# Designing a minibinder for a Holdemanella Mu transposase domain-containing protein

Target sequence: LYILSDFPFHIEYDHHYYSVPHIYYKQEVTLKASYFDIIICDSMNHLICTHKRAYKPYPKYITKEEHMPESHRYYYLENKMNAESYKSWAKSYGSNVYEFICKVIGTFRYEEQSYKSCNGILHMCKNNPKAFSDAAAKICLESHIYSYTDFKKMLTKLINEKKTNRSETLPEHKNIRGKSHYE

Starting binder: GPMTIEELRQRIEELEERFMAFFRYIQRQMPNADEEFYRGLSDFLEFQVRQFKAKRRPLRRRLREALRRQ

Computed backbone of the complex, before any changes:
Amino acid sequence: LYILSDFPFHIEYDHHYYSVPHIYYKQEVTLKASYFDIIICDSMNHLICTHKRAYKPYPKYITKEEHMPESHRYYYLENKMNAESYKSWAKSYGSNVYEFICKVIGTFRYEEQSYKSCNGILHMCKNNPKAFSDAAAKICLESHIYSYTDFKKMLTKLINEKKTNRSETLPEHKNIRGKSHYE
Amino acid sequence: GPMTIEELRQRIEELEERFMAFFRYIQRQMPNADEEFYRGLSDFLEFQVRQFKAKRRPLRRRLREALRRQ
Repeated sequence: LYILSDFPFHIEYDHHYYSVPHIYYKQEVTLKASYFDIIICDSMNHLICTHKRAYKPYPKYITKEEHMPESHRYYYLENKMNAESYKSWAKSYGSNVYEFICKVIGTFRYEEQSYKSCNGILHMCKNNPKAFSDAAAKICLESHIYSYTDFKKMLTKLINEKKTNRSETLPEHKNIRGKSHYE
Repeated sequence: GPMTIEELRQRIEELEERFMAFFRYIQRQMPNADEEFYRGLSDFLEFQVRQFKAKRRPLRRRLREALRRQ
């Protein structure tokens, strides 16, 4: 017996989110998992929907379009894919990553052309210690190089130097845990 | 100024609707993305989900408090 997750129109199982038809929003449903399938039923054990069970880290959100409300307007939200959203995300990794992302965006004639590079850079920042990412960004800024490829090379070099030389470029306080998602 | 229970509920629903419109927009980009862009886009979405929850949390707290006084 399960209540839909804190994420609208989805139920979480094993680090993945599976959509449920929106008419069941805030209703209790049952999730049954097998090796291959996710089966979602109502309180009377009638089938609502199925999904193929996901095991890979991506995609995390398994959404069937027919489950979502039919009528939606695009809203102008601060969360939309735009330059300010990428700058905000970059700020979470450090001031040098923030400034670097600002510069990367500025190398393109149209900001939306930079979003693939921003995604790649910030994905790498997520998967590495913040100190390494911020240091790599600093070096790129000092060298006046503003690309995903340059950042990747620099970050890889710093990581490899740590493995062989025990680099002193890392901050002493690095393992920051995320906040709880519950209130 | 103080919001009524009805106003708090409406504000939360509007926030959720606006966020889900954004979420669906991003998801529609995912099937056409190459693997590297897809991973970055997924991480971007996770960050935006956290920002959405952070904006919603105080409204839900205020709603719970208002309901307790009713």

All structures here are computed models, and the binding outcomes drawn from them are predictions, not measurements.

## Phe23Tyr

Binder Phe23, in helix 1, rests against target Phe7 and Tyr61. What would you expect from Phe23Tyr?

Result: Expect roughly unchanged binding. Tyrosine keeps both contacts and hydrogen-bonds to target Thr63, but binder Gln27 loses its bond there, perhaps an even trade. The starting binder remains the parent sequence, against which the next design is judged.

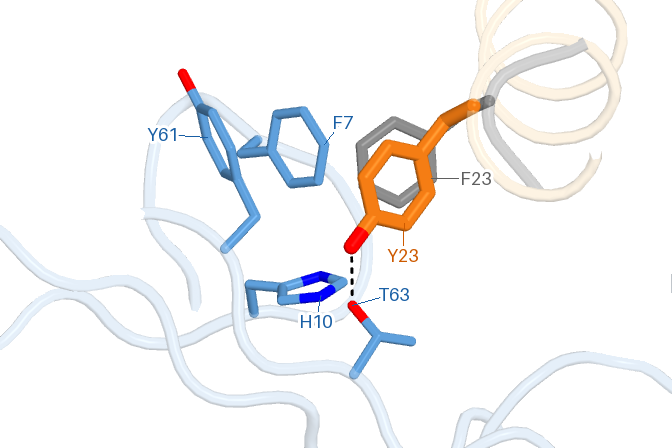
Phe23Tyr, with the old side chain gray, the new one orange, and target Phe7, His10, Tyr61 and Thr63 blue. Only one of the repeated predictions is pictured each time, with dashes for its possible hydrogen bonds; the text follows the consensus of the predictions, so the two can differ.

## Arg18Tyr

Binder Arg18, in helix 1, has no consistent target partner. Does Arg18Tyr bring stronger binding?

Result: No; predicted binding matches the parent sequence, which stays. The pose shifts and tyrosine meets target Leu77 and Met81, while binder Ile26 leaves Met81. Gains and losses may cancel.

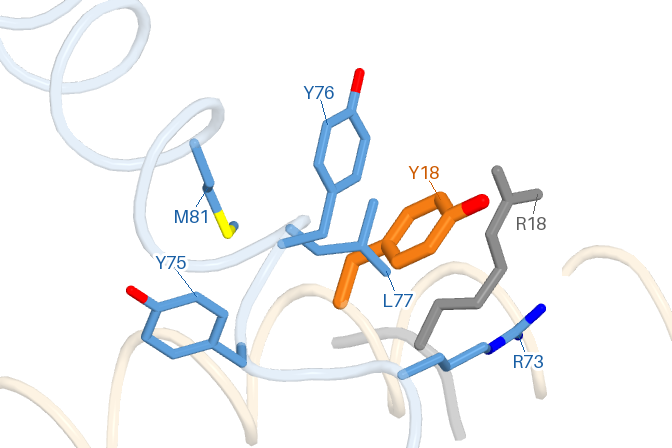
Arg18Tyr near target Tyr75, Leu77 and Met81.

## Phe47Met

Binder Phe47, in helix 2, lies against target Ser88 and Trp89. Phe47Met: keep or toss?

Result: Either, as modeled binding is about the same; phenylalanine stays. Methionine still reaches target Trp89, suggesting that a flexible hydrophobic chain can replace the ring.

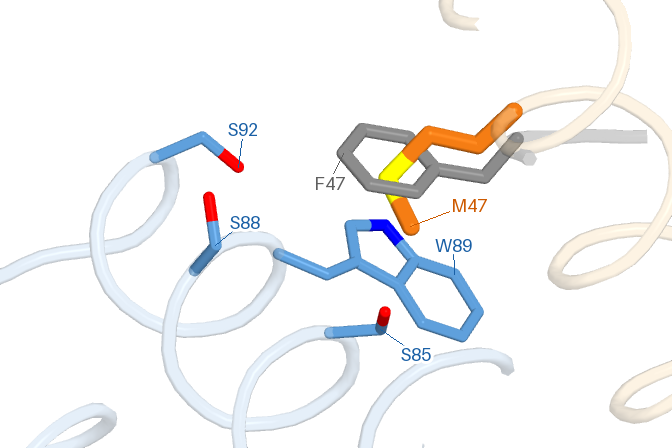
Phe47Met beside target Ser88, Trp89 and Ser92.

## Glu46Tyr

Binder Glu46, in helix 2, forms salt bridges with target Lys60 and Lys126. Does Glu46Tyr weaken or strengthen binding?

Result: It weakens predicted binding and is dropped. No reliable pose emerges, but neutral tyrosine cannot form salt bridges, a plausible cost beside these lysines.

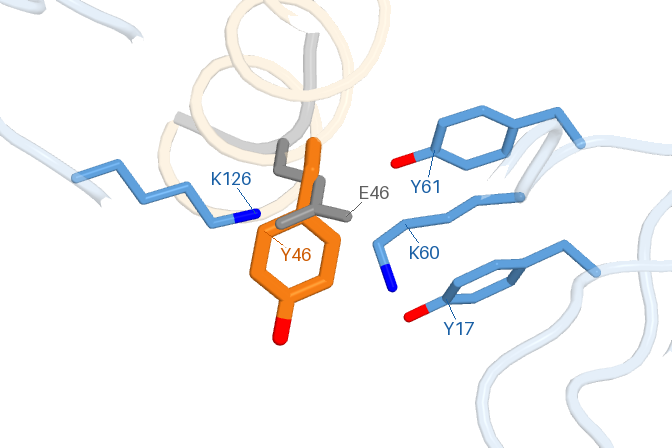
Glu46Tyr with target Lys60, Tyr61 and Lys126.

## Ser42Arg

Binder Ser42, in helix 2, touches target Tyr58. What should we expect from Ser42Arg?

Result: Expect stronger binding; the change enters the parent sequence. Arginine also touches target Tyr58, and its long, positively charged side chain may suit the aromatic ring better. Elsewhere, binder Phe23 gains contact with target Thr63, while binder Arg39 loses target His123.

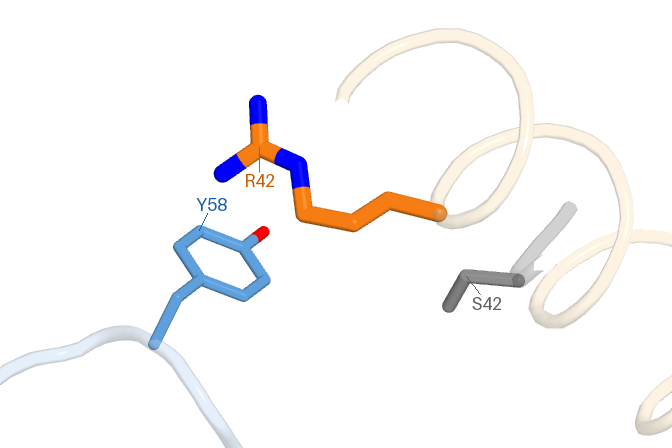
Ser42Arg beside target Tyr58.

## Phe47Ala

Binder Phe47 now contacts target Ser88, Trp89 and Ser92. Does Phe47Ala improve on the parent sequence?

Result: No, predicted binding weakens sharply, so phenylalanine stays. The binder's placement is uncertain. Since methionine is tolerated, the position probably needs hydrophobic bulk to reach target Trp89, more than alanine's methyl group offers.

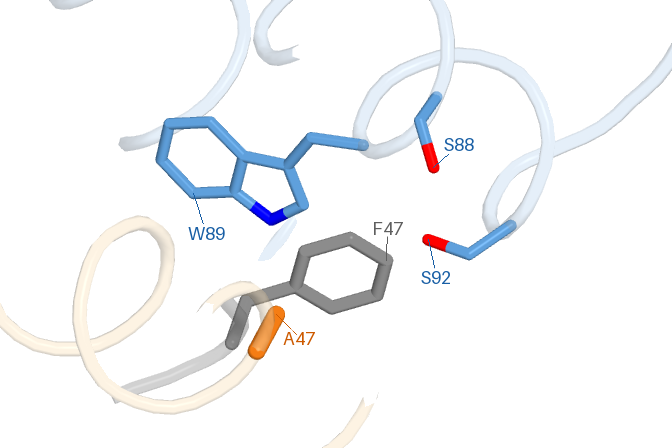
Phe47Ala overlaid on the parent's pose, with target Ser88, Trp89 and Ser92.

## Phe23His

Binder Phe23 now sits among target Phe7, His10, Tyr61 and Thr63. Is Phe23His one to keep or toss?

Result: Either; predicted binding holds level, and the parent sequence stands. Histidine retains only target Phe7 and Tyr61, which may be the partners that matter, although new contacts elsewhere could compensate.

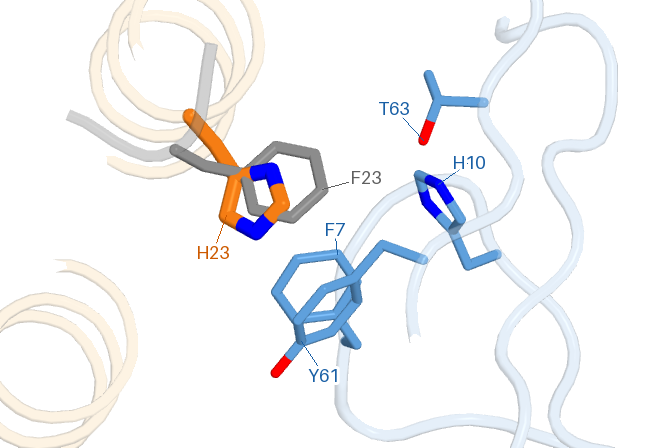
Phe23His among target Phe7, His10, Tyr61 and Thr63.

## Phe23Tyr alongside Arg42

Binder Phe23 still meets target Phe7, His10, Tyr61 and Thr63. With Arg42 in the binder, does Phe23Tyr weaken or strengthen binding?

Result: Neither, in the prediction, so phenylalanine remains. Tyrosine hydrogen-bonds to target Thr63 but loses His10. Every ring tried here reaches target Phe7 and Tyr61, which appears sufficient.

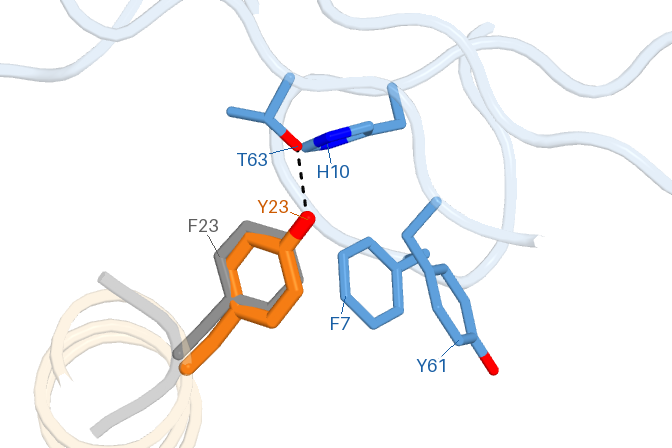
Phe23Tyr with target Phe7, His10, Tyr61 and Thr63.

## Phe19Asp

Binder Phe19, in helix 1, leans on target Phe7. What would you expect of Phe19Asp?

Result: Expect much weaker binding; the change is discarded. The model finds no dependable arrangement. Aspartate probably sacrifices ring packing and puts a water-loving charge against a nonpolar surface.

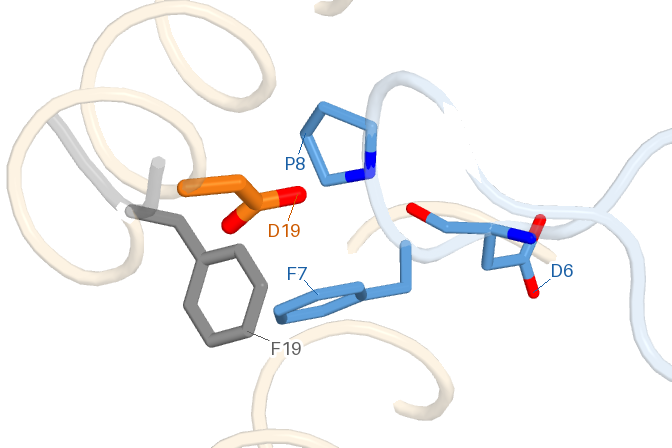
Phe19Asp near target Asp6, Phe7 and Pro8.

## Arg18Glu, Arg28Glu and Phe44Val

In binder helix 1, Arg18 now touches target Met81, and Arg28 forms salt bridges with target Glu65 and Glu78. In helix 2, Phe44 nestles against target Ser85, Tyr86 and Trp89. Do Arg18Glu, Arg28Glu and Phe44Val together strengthen binding?

Result: No, predicted binding weakens, and none is kept. The pose is unresolved. Repulsion from the target's glutamates and lost aromatic packing are both plausible, but no single change can be blamed.

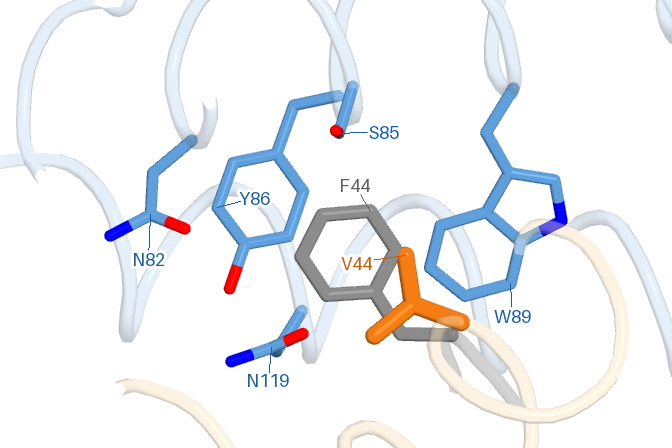
Phe44Val with target Ser85, Tyr86 and Trp89.

## Tyr25Asp

Binder Tyr25, in helix 1, lies against target Glu78 and Asn82. Tyr25Asp: keep or toss?

Result: Toss; computed binding is far worse. There is no trustworthy pose to inspect, but a negative charge near target Glu78 may be the problem.

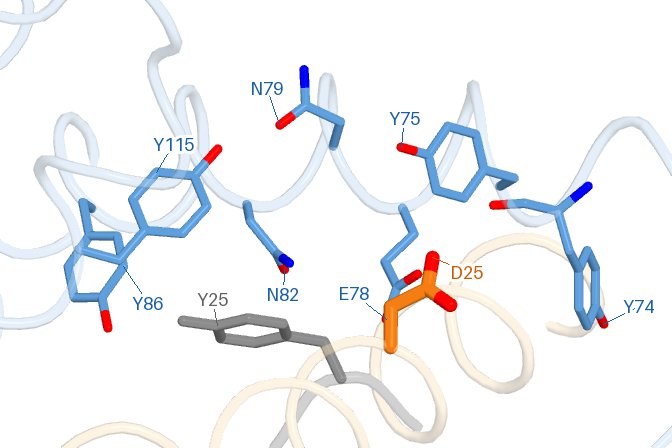
Tyr25Asp overlaid on the parent's pose, near target Glu78, Asn79 and Asn82.

## Glu16Pro

Binder Glu16, in helix 1, touches target Pro8 and hydrogen-bonds to the target's Tyr25. Does Glu16Pro weaken or strengthen binding?

Result: It greatly weakens predicted binding and is rejected. The binder cannot be placed reliably. Proline likely forfeits the hydrogen bond and, lacking a backbone amide hydrogen, disrupts the helix.

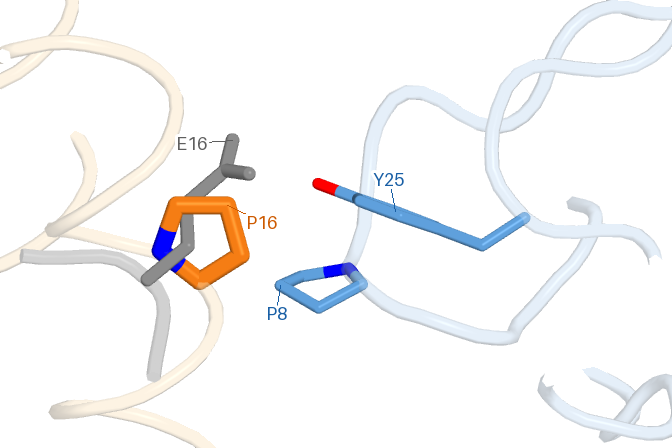
Glu16Pro beside target Pro8 and Tyr25.

## Gln48Tyr

Binder Gln48, in helix 2, hydrogen-bonds to the backbone of target Ser85. What would Gln48Tyr do?

Result: Expect about the same binding, so glutamine stays. Tyrosine only grazes target Ser85. Binder Phe22 gains contacts with target Tyr76 and Asn82, possibly offsetting losses here and elsewhere.

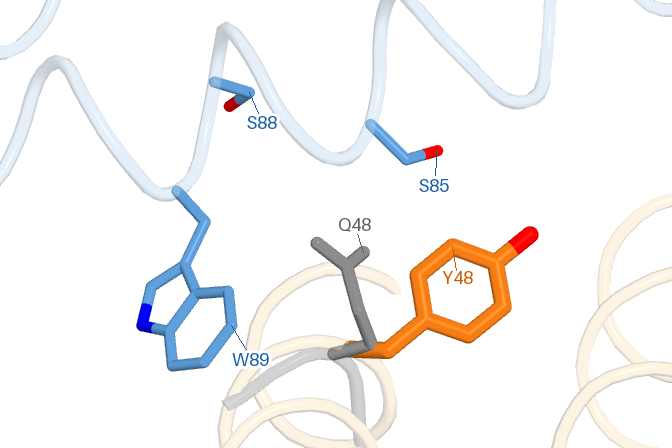
Gln48Tyr near target Ser85, Ser88 and Trp89.

## Phe52Tyr

Binder Phe52, in helix 2, rests on target Pro8. Does Phe52Tyr give stronger binding than the parent sequence?

Result: Yes, stronger binding is predicted, and the change is carried forward. Tyrosine preserves the ring-on-proline packing with target Pro8. The contacts do not explain why its hydroxyl helps.

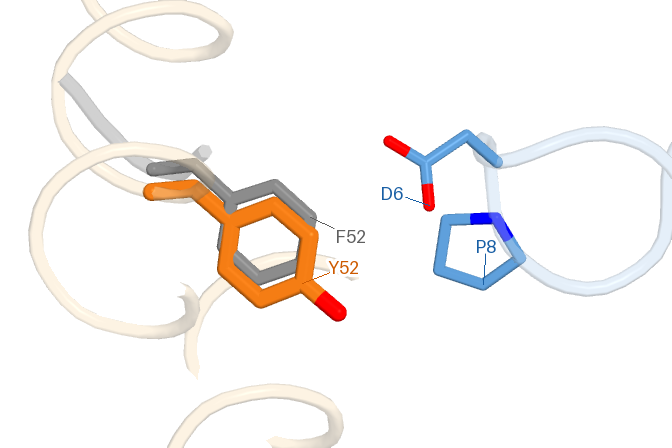
Phe52Tyr beside target Asp6 and Pro8.

## Leu67Glu

Binder Leu67, near the end of helix 2, makes no lasting target contact. Should Leu67Glu be kept or tossed?

Result: Either; modeled binding is essentially unaffected, and leucine stays. Glutamate finds no partner either, probably because the position lies outside the interface.

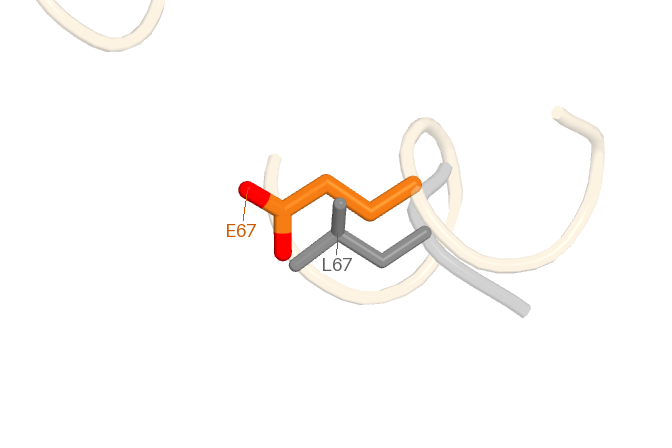
Leu67Glu, with no target residue close enough to draw.

## Glu17Ala, Ile26Val and Pro31Ala

Binder Glu17, Ile26 and Pro31, all in helix 1, have no stable target contacts in the parent sequence. Do Glu17Ala, Ile26Val and Pro31Ala together weaken or strengthen binding?

Result: They strengthen predicted binding, and all are kept. Binder Ala17 settles against target His72 and Tyr75, Val26 brushes target Met81, and Ala31 has no regular partner. Binder Arg18 also gains a salt bridge to target Glu78. Smaller side chains may allow a closer approach, and removing proline may steady the helix, but the contributions cannot be separated.

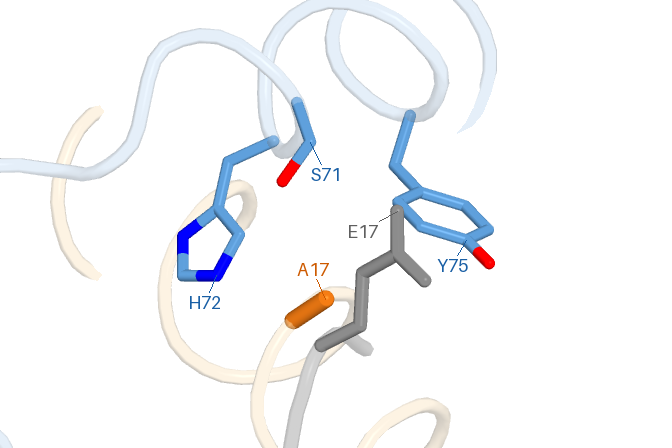
Glu17Ala near target Ser71, His72 and Tyr75.

## Tyr25Ser

Binder Tyr25 now lies against target Lys80 and Met81. What would you expect from Tyr25Ser?

Result: Expect stronger binding; serine is kept. It still touches target Lys80 and hydrogen-bonds to the backbone of Met81. Binder Phe22 gains a backbone-to-backbone hydrogen bond with target Asn79, and binder Arg18 trades its salt bridge for a hydrogen bond to that same asparagine. A small, neutral side chain may let this target loop fit more closely. Aspartate's predicted penalty could therefore reflect charge more than size, though its parent sequence differs.

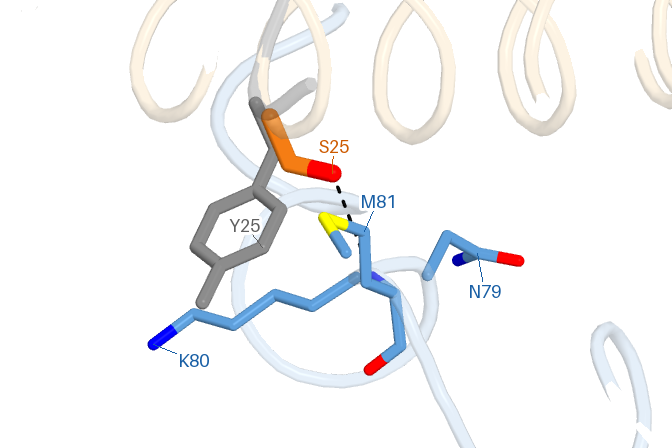
Tyr25Ser beside target Asn79, Lys80 and Met81.

## The resulting design

The best design combines Glu17Ala, Tyr25Ser, Ile26Val, Pro31Ala, Ser42Arg and Phe52Tyr. It is predicted to bind far better than the starting binder, with a confidently modeled interface.

Final sequence: GPMTIEELRQRIEELEARFMAFFRSVQRQMANADEEFYRGLRDFLEFQVRQYKAKRRPLRRRLREALRRQ

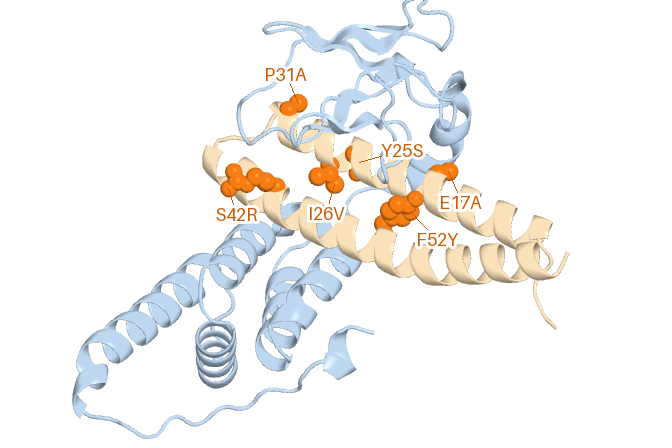
The final complex, with the target pale blue, the binder pale orange and side chains that differ from the start as orange spheres.

## What does this target want from a binder?

The predictions favor hydrophobic cover on two target patches. Around target Phe7, Pro8 and Tyr61, the binder supplies Phe19, Met20, a ring at 23 and preferably tyrosine at 52. Around target Trp89, it supplies Phe44 and a bulky residue at 47, where phenylalanine or methionine serves.

Near target His72 through Met81, the predictions favor small binder residues: serine at 25, plus Ala17 and Val26, tested only together with Ala31. They also prefer arginine to serine at binder position 42, against target Tyr58. Modeled salt bridges, never tested by substitution, link binder Arg24 to target Glu65, binder Asp43 to target Lys126, and binder Arg56 and Arg60 to target Asp6.

In the binder, the predictions argue most strongly against aspartate at 19 or 25, alanine at 47 and proline at 16. They also disfavor Glu46Tyr and the combination of Arg18Glu, Arg28Glu and Phe44Val.